Researcher: The target is a bacterial BlaI/MecI/CopY family transcriptional regulator.

Its sequence is: MPQQISDSELELMKIVWAAGGTALYAHIMAELAKTGRAWQKNTVITLLSRLVDKGFLKVGKIGRRNEYTAAVSQADYQASQTQSLVNKLYQGSARDLVAALIRREALSARDYEELRRFWEEGEA

The starting minibinder is: SRMLNVLQRFKDQLQVLYDIMRGGANRRFLQSMMDKIQSTMDNYRELMRLEAEGAPESEIRRARRNLRRAIKAFMLAVMDTLQ

Here is the predicted structure of the unmutated complex.
């Protein structure tokens, strides 16, 4: 049973979690607009539907407006991701497991670039 | 700061692994990585403090050198881990 969520789905979950675990569709769209990315309404609706189907969100109504409630807390999601990695590599080397964490962007490309620039500027 | 939060989260993940994994080699590897992350965080905080206080330029230069060394050690360890 796939319980993985995409990077775009995770961005939506972060907005709901930051809103205290419940957010109206309109609030989600407003927060996405702040990111400077162009998010199409149909794409966001599709991603929210997928999150409901995966059990990460519950959808409800306040009047005529859709409201999304996180069914998985941010803390539980993070613990689940850590436990999944441990279970897969329980008999493996810590080096390999840490490599997997790094590849899953524990440090993003932006993070690497910031750290690299700081150290390289000092080499002069 | 954003970088301090990123480093803290990464260290926390490694601490979980340290607490449950077995073997001296595994524990030594994890501890070494966590120490490098902590050193980087400590040196970053020290530089920020000195800059905010308007410390003498010589102290700021020393703090920058210390941070560079910590970052280099951490990044080399990351690169080695990925090989």
């Amino acid at each position: 049973m796939p319980q993985q969520i995409s990077d775009s789905e995770l961005e939506l979950m972060k907005i709901v979690w930051a809103a205290g675990g419940t957010a109206l569709y309109a609030h989600i769209m407003a927060e996405l607009a702040k990111t400077g990315r162009a998010w199409q309404k149909n794409t966001v609706i599709t991603l929210l539907s997928r999150l409901v189907d995966k059990g990460f969100l519950k959808v409800g109504k306040i009047g005529r407006r859709n409201e999304y409630t996180a069914a998985v807390s941010q803390a539980d999601y993070q613990a689940s991701q850590t436990q999944s990695l441990v279970n897969k590599l329980y008999q493996g080397s810590a080096r390999d497991l840490v490599a997997a964490l790094i590849r899953r962007e524990a440090l993003s490309a932006r993070d690497y670039e910031e750290l690299r620039r700081f150290w390289e500027e000092g080499e002069a | 700061s954003r970088m301090l939060n990123v480093l803290q989260r990464f260290k926390d993940q490694l601490q979980v692994l340290y607490d449950i994994m077995r073997g001296g080699a595994n524990r030594r590897f994890l501890q070494s990585m966590m120490d490098k992350i902590q050193s980087t965080m400590d040196n970053y905080r020290e530089l920020m403090r000195l800059e905010a206080e308007g410390a003498p330029e010589s102290e700021i230069r020393r703090a920058r050198r210390n941070l560079r060394r910590a970052i280099k050690a951490f990044m080399l360890a990351v690169m080695d881990t990925l090989q």

Modeller: All structures and binding effects discussed here are computed predictions, not laboratory measurements.

Researcher: In the binder's third helix, D80 forms a salt bridge and a backbone hydrogen bond with target R95. Tell me if D80Y compromises binding.

Modeller: No, predicted binding is intact. Tyrosine loses the salt bridge but keeps the backbone bond, which suggests the charge pairing adds little. The starting design remains the current lead.

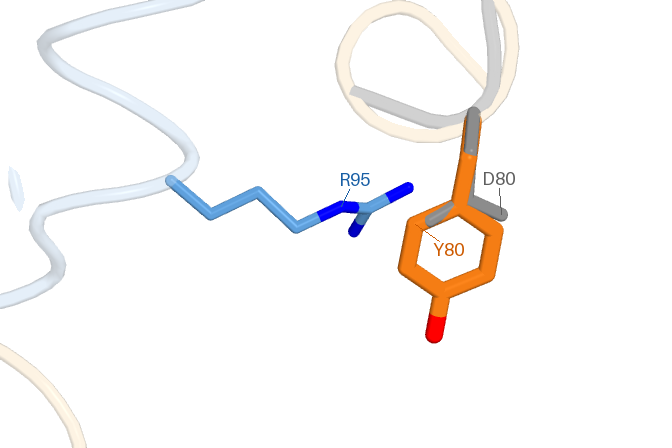
D80Y beside target R95, with the old binder laid onto the new pose, the old side chain gray, the new one orange and the target blue. Here and below, any dashes link polar atoms that lie close in one sampled model; the text counts only contacts that most of the models share.

Researcher: Binder K72, in the same helix, rests against target W119. Is the K72Y variant a stronger binder than the current lead, or a weaker one?

Modeller: Neither; it is predicted to bind equivalently, so K72 stays. Tyrosine also lies against W119, and binder T81 gains contact with target I102. The ring apparently offers no more than lysine's hydrocarbon stem.

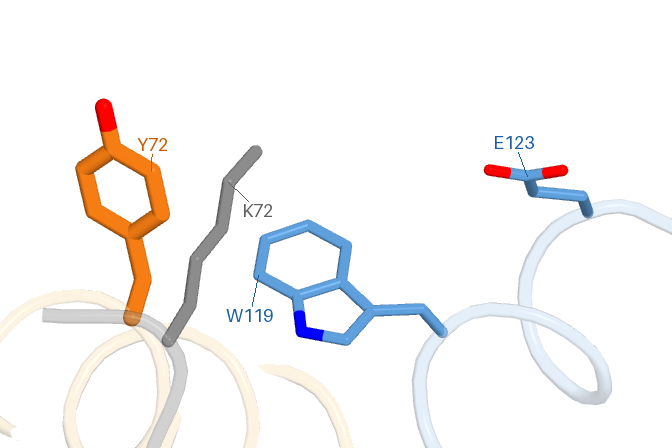
K72Y with target W119 and E123.

Researcher: In the binder's first helix, R2 forms salt bridges with target D111 and E114 but touches the like-charged R110. Would R2K hurt the binder's grip?

Modeller: No, modelled binding holds steady, and the edit is set aside. Lysine only grazes D111, while binder V6 and T81 pick up target L107 and I102, respectively. Losing attraction and repulsion together may even out.

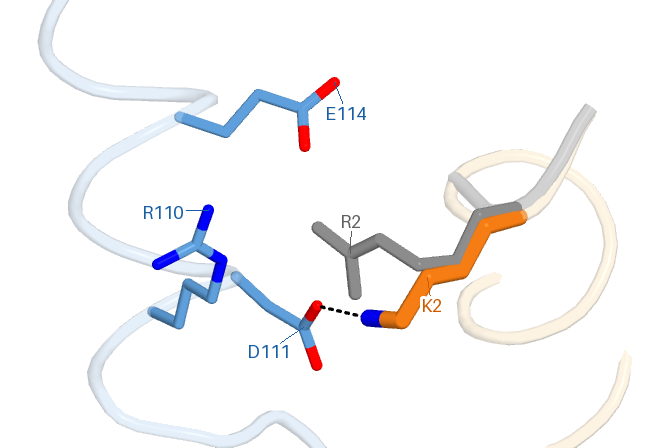
R2K with target R110, D111 and E114.

Researcher: R2Q removes the binder's charge beside those same target residues. Tell me if that compromises binding.

Modeller: No, binding is expected to stay about the same, and R2 is retained. Glutamine makes no lasting target contact, and the same V6 and T81 contacts appear. As with lysine, the salt bridges look dispensable.

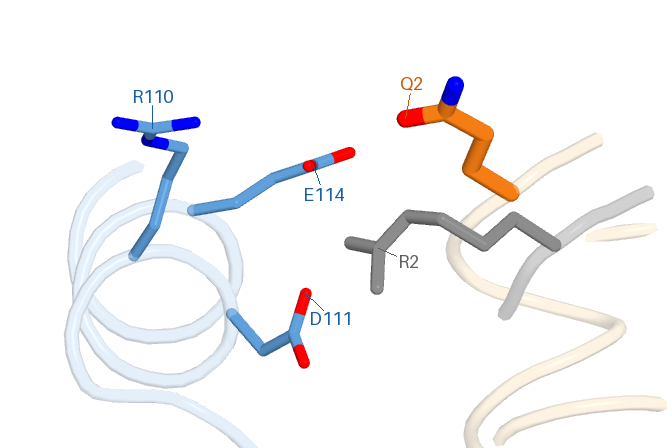
R2Q with target R110, D111 and E114.

Researcher: Binder V16, in the first helix, has no consistent contact with the target. Does V16Y make a stronger binder or a weaker one?

Modeller: Neither, by prediction, so the current lead is unchanged. Tyrosine just brushes target T82, probably burying too little surface to matter.

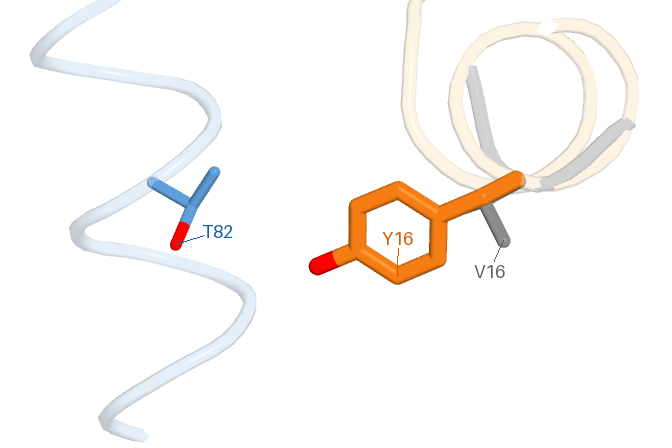
V16Y near target T82, with the old binder overlaid on the new pose.

Researcher: L67, in the binder's third helix, sits against target F118. Would L67I hurt the grip?

Modeller: No, predicted binding holds steady, and leucine stays. Isoleucine still meets F118, and binder T81 again reaches target I102. A hydrophobic side chain of equal size seems to do the same job.

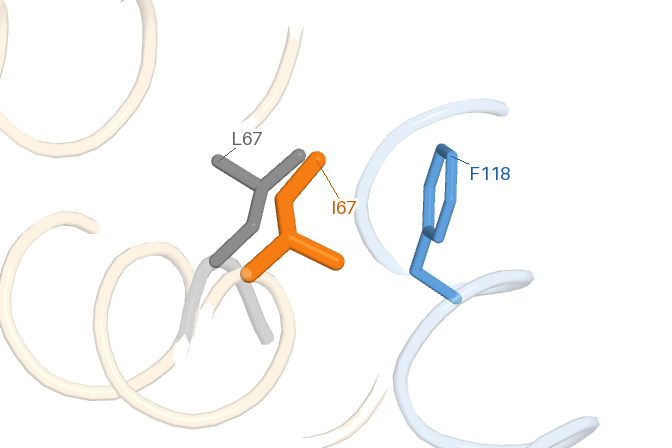
L67I beside target F118.

Researcher: The next binder residue, R68, lies against target F118, W119 and G122. Tell me if R68G compromises binding.

Modeller: It doesn't; it strengthens predicted binding, and this variant becomes the current lead. Glycine hardly touches those residues, while binder T81 gains target I102. That contact also appears in neutral variants, so the likelier explanation is that removing a long side chain relieves crowding against the target's last helix.

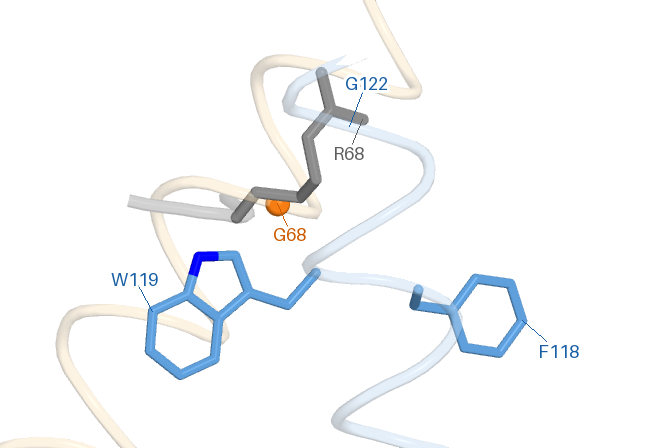
R68G with target F118, W119 and G122.

Researcher: Binder G68 now only skims that patch. Which better describes the G68M variant: stronger than the current lead, or weaker?

Modeller: Weaker, in the predictions, so glycine stays. Methionine presses on target G122, and binder I71 loses contact with target W119. Since methionine is uncharged, bulk looks like the problem it shares with arginine.

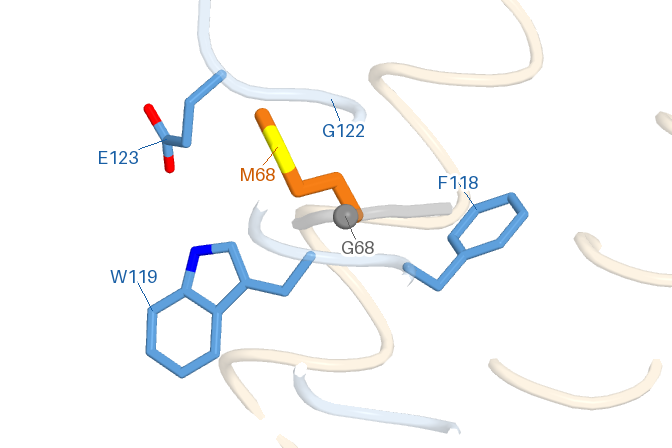
G68M with target F118, W119, G122 and E123.

Researcher: Back at binder L67, which leans on target F118, would L67T hurt the grip?

Modeller: Yes, it is predicted to weaken binding, and it is dropped. Threonine still touches F118. Binder L47 gains F118 too, and binder R22 makes a backbone hydrogen bond to target Q83, but binder I71 loses target W119. Given that isoleucine is tolerated, threonine is probably too small or too polar beside the aromatic ring.

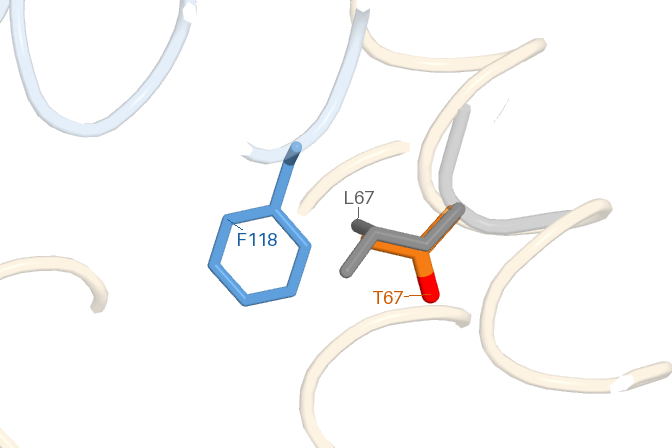
L67T beside target F118.

Researcher: One variant combines L17F, N26S and I71Y, one edit in each binder helix. L17 touches target L97, N26 hydrogen-bonds to the backbone of target G92 and A94, and I71 contacts target L115, F118 and W119. Tell me if the combination compromises binding.

Modeller: Yes, predicted binding is severely compromised, and none of the edits is kept. F17 adds target L101, but S26 loses the hydrogen bonds. Y71 trades F118 for target R116 and bonds to the backbone of target Y112. Among other shifts, binder F10 loses target I102 and binder F74 loses L115. Lost hydrogen bonds or added bulk could be responsible, but the edits cannot be judged separately.

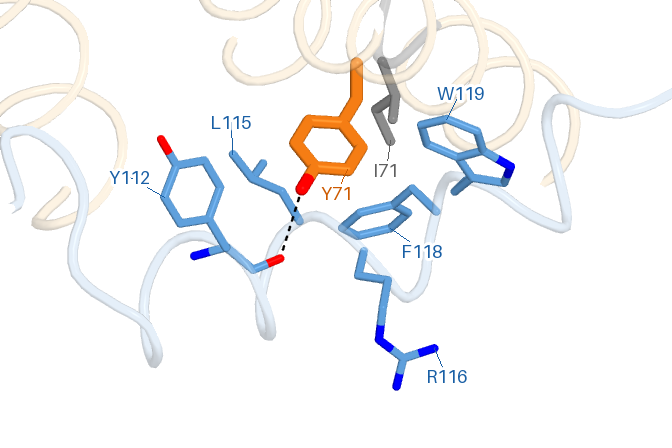
I71Y with target Y112, L115, R116, F118 and W119.

Researcher: V6, in the binder's first helix, touches target D111. Is the V6A variant stronger or weaker than the current lead?

Modeller: Stronger, as modelled, so the current lead now carries V6A and R68G. Alanine only grazes target L107 and D111, while binder L7 settles against L107 and binder L47 against target F118. Trimming a hydrophobic group beside a charged aspartate may let other residues fit better.

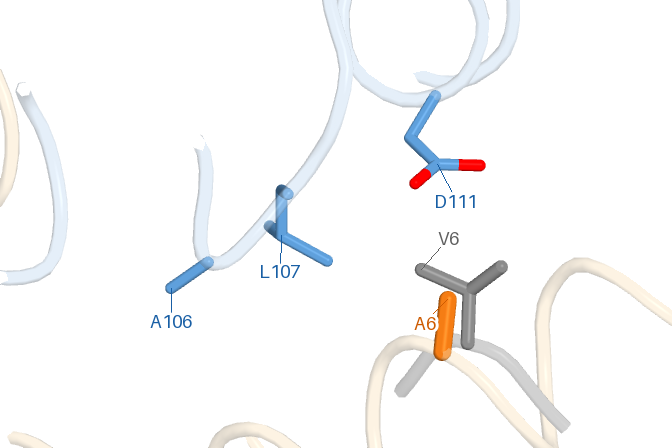
V6A with target A106, L107 and D111.

Researcher: Take M3H, F29I and D80W together. Binder M3, in the first helix, contacts target D111, E114 and L115. Binder F29, in the second, covers target A94, R95 and V98, and binder D80 has its backbone bond to R95. Would this variant hurt the grip?

Modeller: Yes, computed binding is far weaker, and the current lead stands. H3 hydrogen-bonds to E114 but leaves D111 and L115, I29 keeps only A94, and W80 scarcely reaches R95. Thinner packing at several sites is a plausible cause, though no single edit can be blamed.

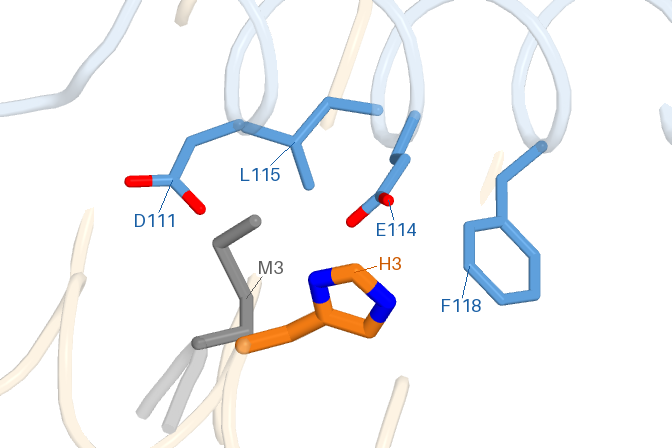
M3H with target D111, E114, L115 and F118.

Researcher: T81, near the end of the binder's third helix, nestles among target R95, V98, A99 and I102, with a backbone hydrogen bond to R95. Tell me if T81W compromises binding.

Modeller: Yes, predicted binding falls sharply, so threonine stays. The complex is too uncertain for its contacts to be described. Tryptophan is probably much too large for the space threonine occupies.

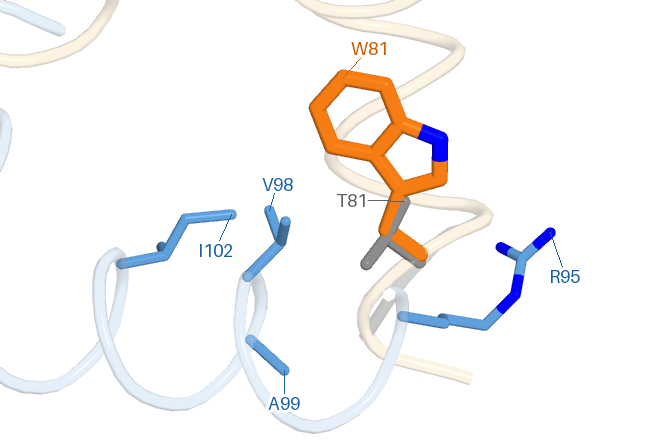
T81W with target R95, V98, A99 and I102.

Researcher: Binder G68 lightly touches target F118 and W119. With V6A in place, does restoring arginine through G68R give a stronger binder or a weaker one?

Modeller: A weaker one, by prediction, and glycine is kept. Arginine meets target G122. Binder M75 and M79 gain contacts, but binder Y44 loses F118 and I71 loses W119. This again suggests that a long side chain crowds the site.

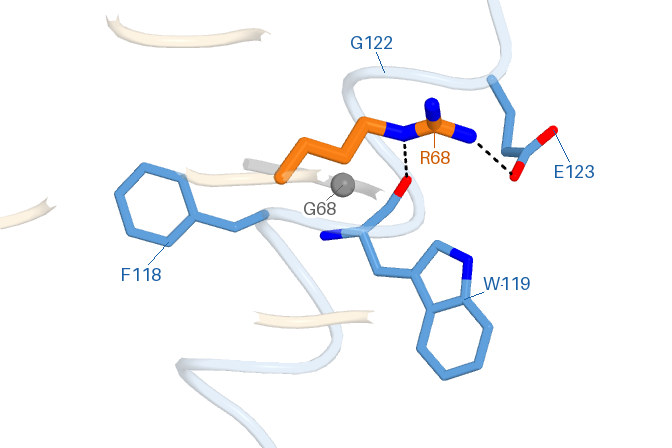
G68R with target F118, W119, G122 and E123.

Researcher: R22, in the loop after the binder's first helix, has no stable target contact. Would R22S hurt the grip?

Modeller: No, binding is expected to hold steady, and the current lead is unchanged. Serine makes a backbone hydrogen bond to target Q83, which may merely replace a bond to water.

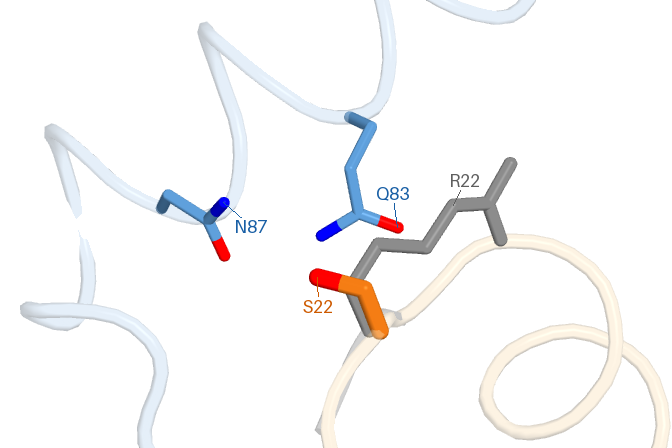
R22S near target Q83 and N87, with the old binder overlaid on the new pose.

Researcher: Binder F29 spans target A94, R95 and V98. Tell me if F29Q alone compromises binding.

Modeller: Yes, modelled binding is compromised, so phenylalanine stays. Glutamine holds only R95, and binder F10 shifts from target I102 to L101. A flexible polar side chain likely covers this hydrophobic patch less well than the ring does.

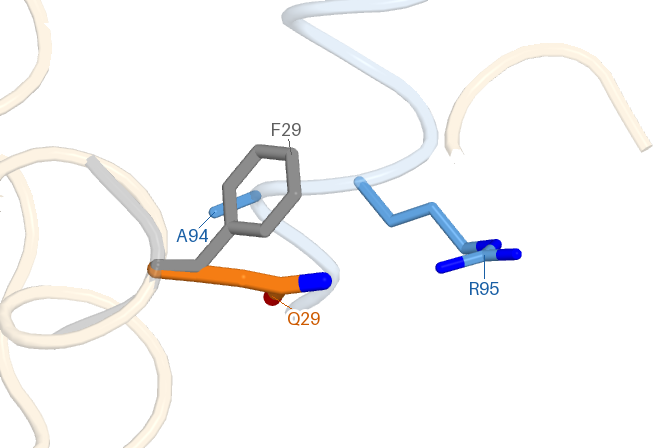
F29Q near target A94 and R95, with the old binder overlaid on the new pose.

Researcher: Returning to binder R22, with no steady partner on the target, is the R22M variant stronger or weaker?

Modeller: Neither; predicted binding is equivalent, and the edit is not kept. Methionine lies against target A79 and Q83, but as with serine, extra contact from this loop position seems to count for little.

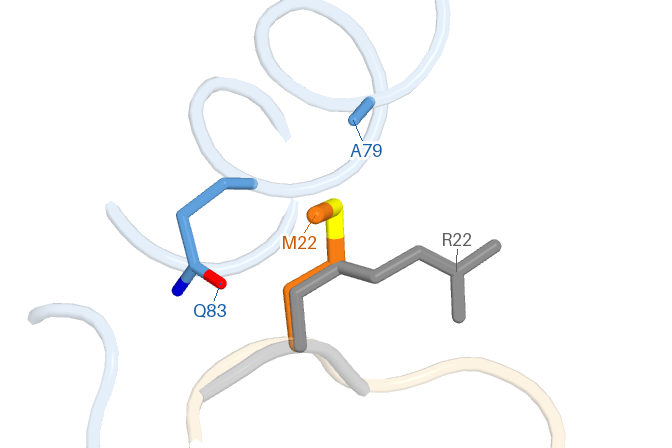
R22M near target A79 and Q83, with the old binder overlaid on the new pose.

Researcher: Consider M3L, R22S and I71A together. Binder M3 touches target D111, E114 and L115, binder R22 has no regular contact, and binder I71 meets target L115, F118 and W119. Would this variant hurt the grip?

Modeller: No, it is predicted to improve it, and it becomes the current lead. L3 contacts D111 and F118, S22 brushes target Q83, and A71 keeps only L115. Binder K72 gains a salt bridge with target E123, and binder M75 and L76 gain L115 and W119, respectively. Binder M21 loses target L97, and binder L47 loses F118.

A smaller residue at 71 may let the third helix settle more snugly. R22S is neutral alone, which points toward M3L, I71A or the combination, without separating them.

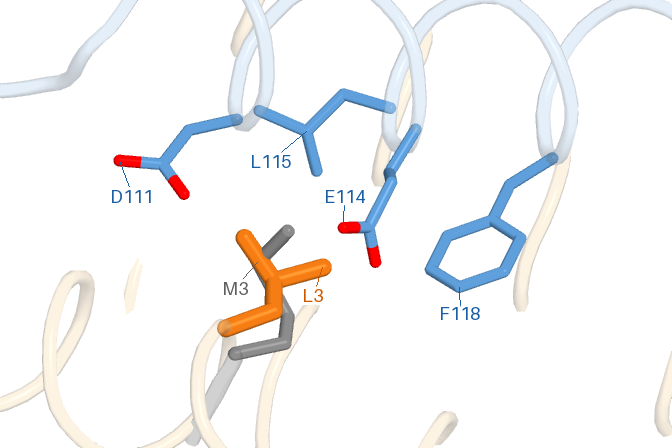
M3L near target D111, E114, L115 and F118, with the old binder overlaid on the new pose.

Researcher: Which design is best overall?

Modeller: That last variant, which carries M3L, V6A, R22S, R68G and I71A. It is predicted to bind far better than the start, and its interface is modelled with confidence.

Its sequence is: SRLLNALQRFKDQLQVLYDIMSGGANRRFLQSMMDKIQSTMDNYRELMRLEAEGAPESEIRRARRNLGRAAKAFMLAVMDTLQ

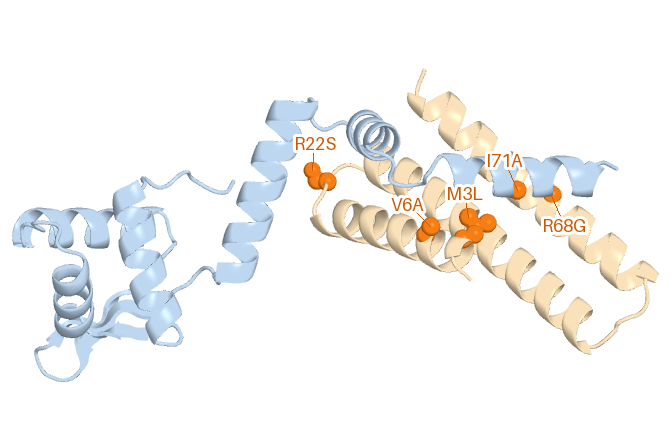
The whole final complex, with the target pale blue, the binder pale orange and the side chains that differ from the start as orange spheres.

Researcher: What does this target want from a binder?

Modeller: The predictions favor mostly hydrophobic coverage of two target surfaces. Along target A94 to L107, binder L7, F10, L14, L17, F29, V78, T81 and L82 supply the packing, while N26 bonds to the target's backbone. Single edits support a ring over a polar side chain at 29 and a compact residue at 81. Around target L115, F118 and W119, binder L3, Y44, L67, F74, M75, L76 and M79 make the contacts, with leucine or isoleucine suiting 67. The roles of most of these residues are inferred from contacts alone.

Beside that packing, the predictions favor small binder residues: glycine at 68, alanine at 6 and, less certainly, alanine at 71. They are largely indifferent to the salt bridges from binder positions 2 and 80 and to added contacts at 16 and 22. They argue against long side chains at 68, tryptophan at 81, and polar replacements at 29 or 67.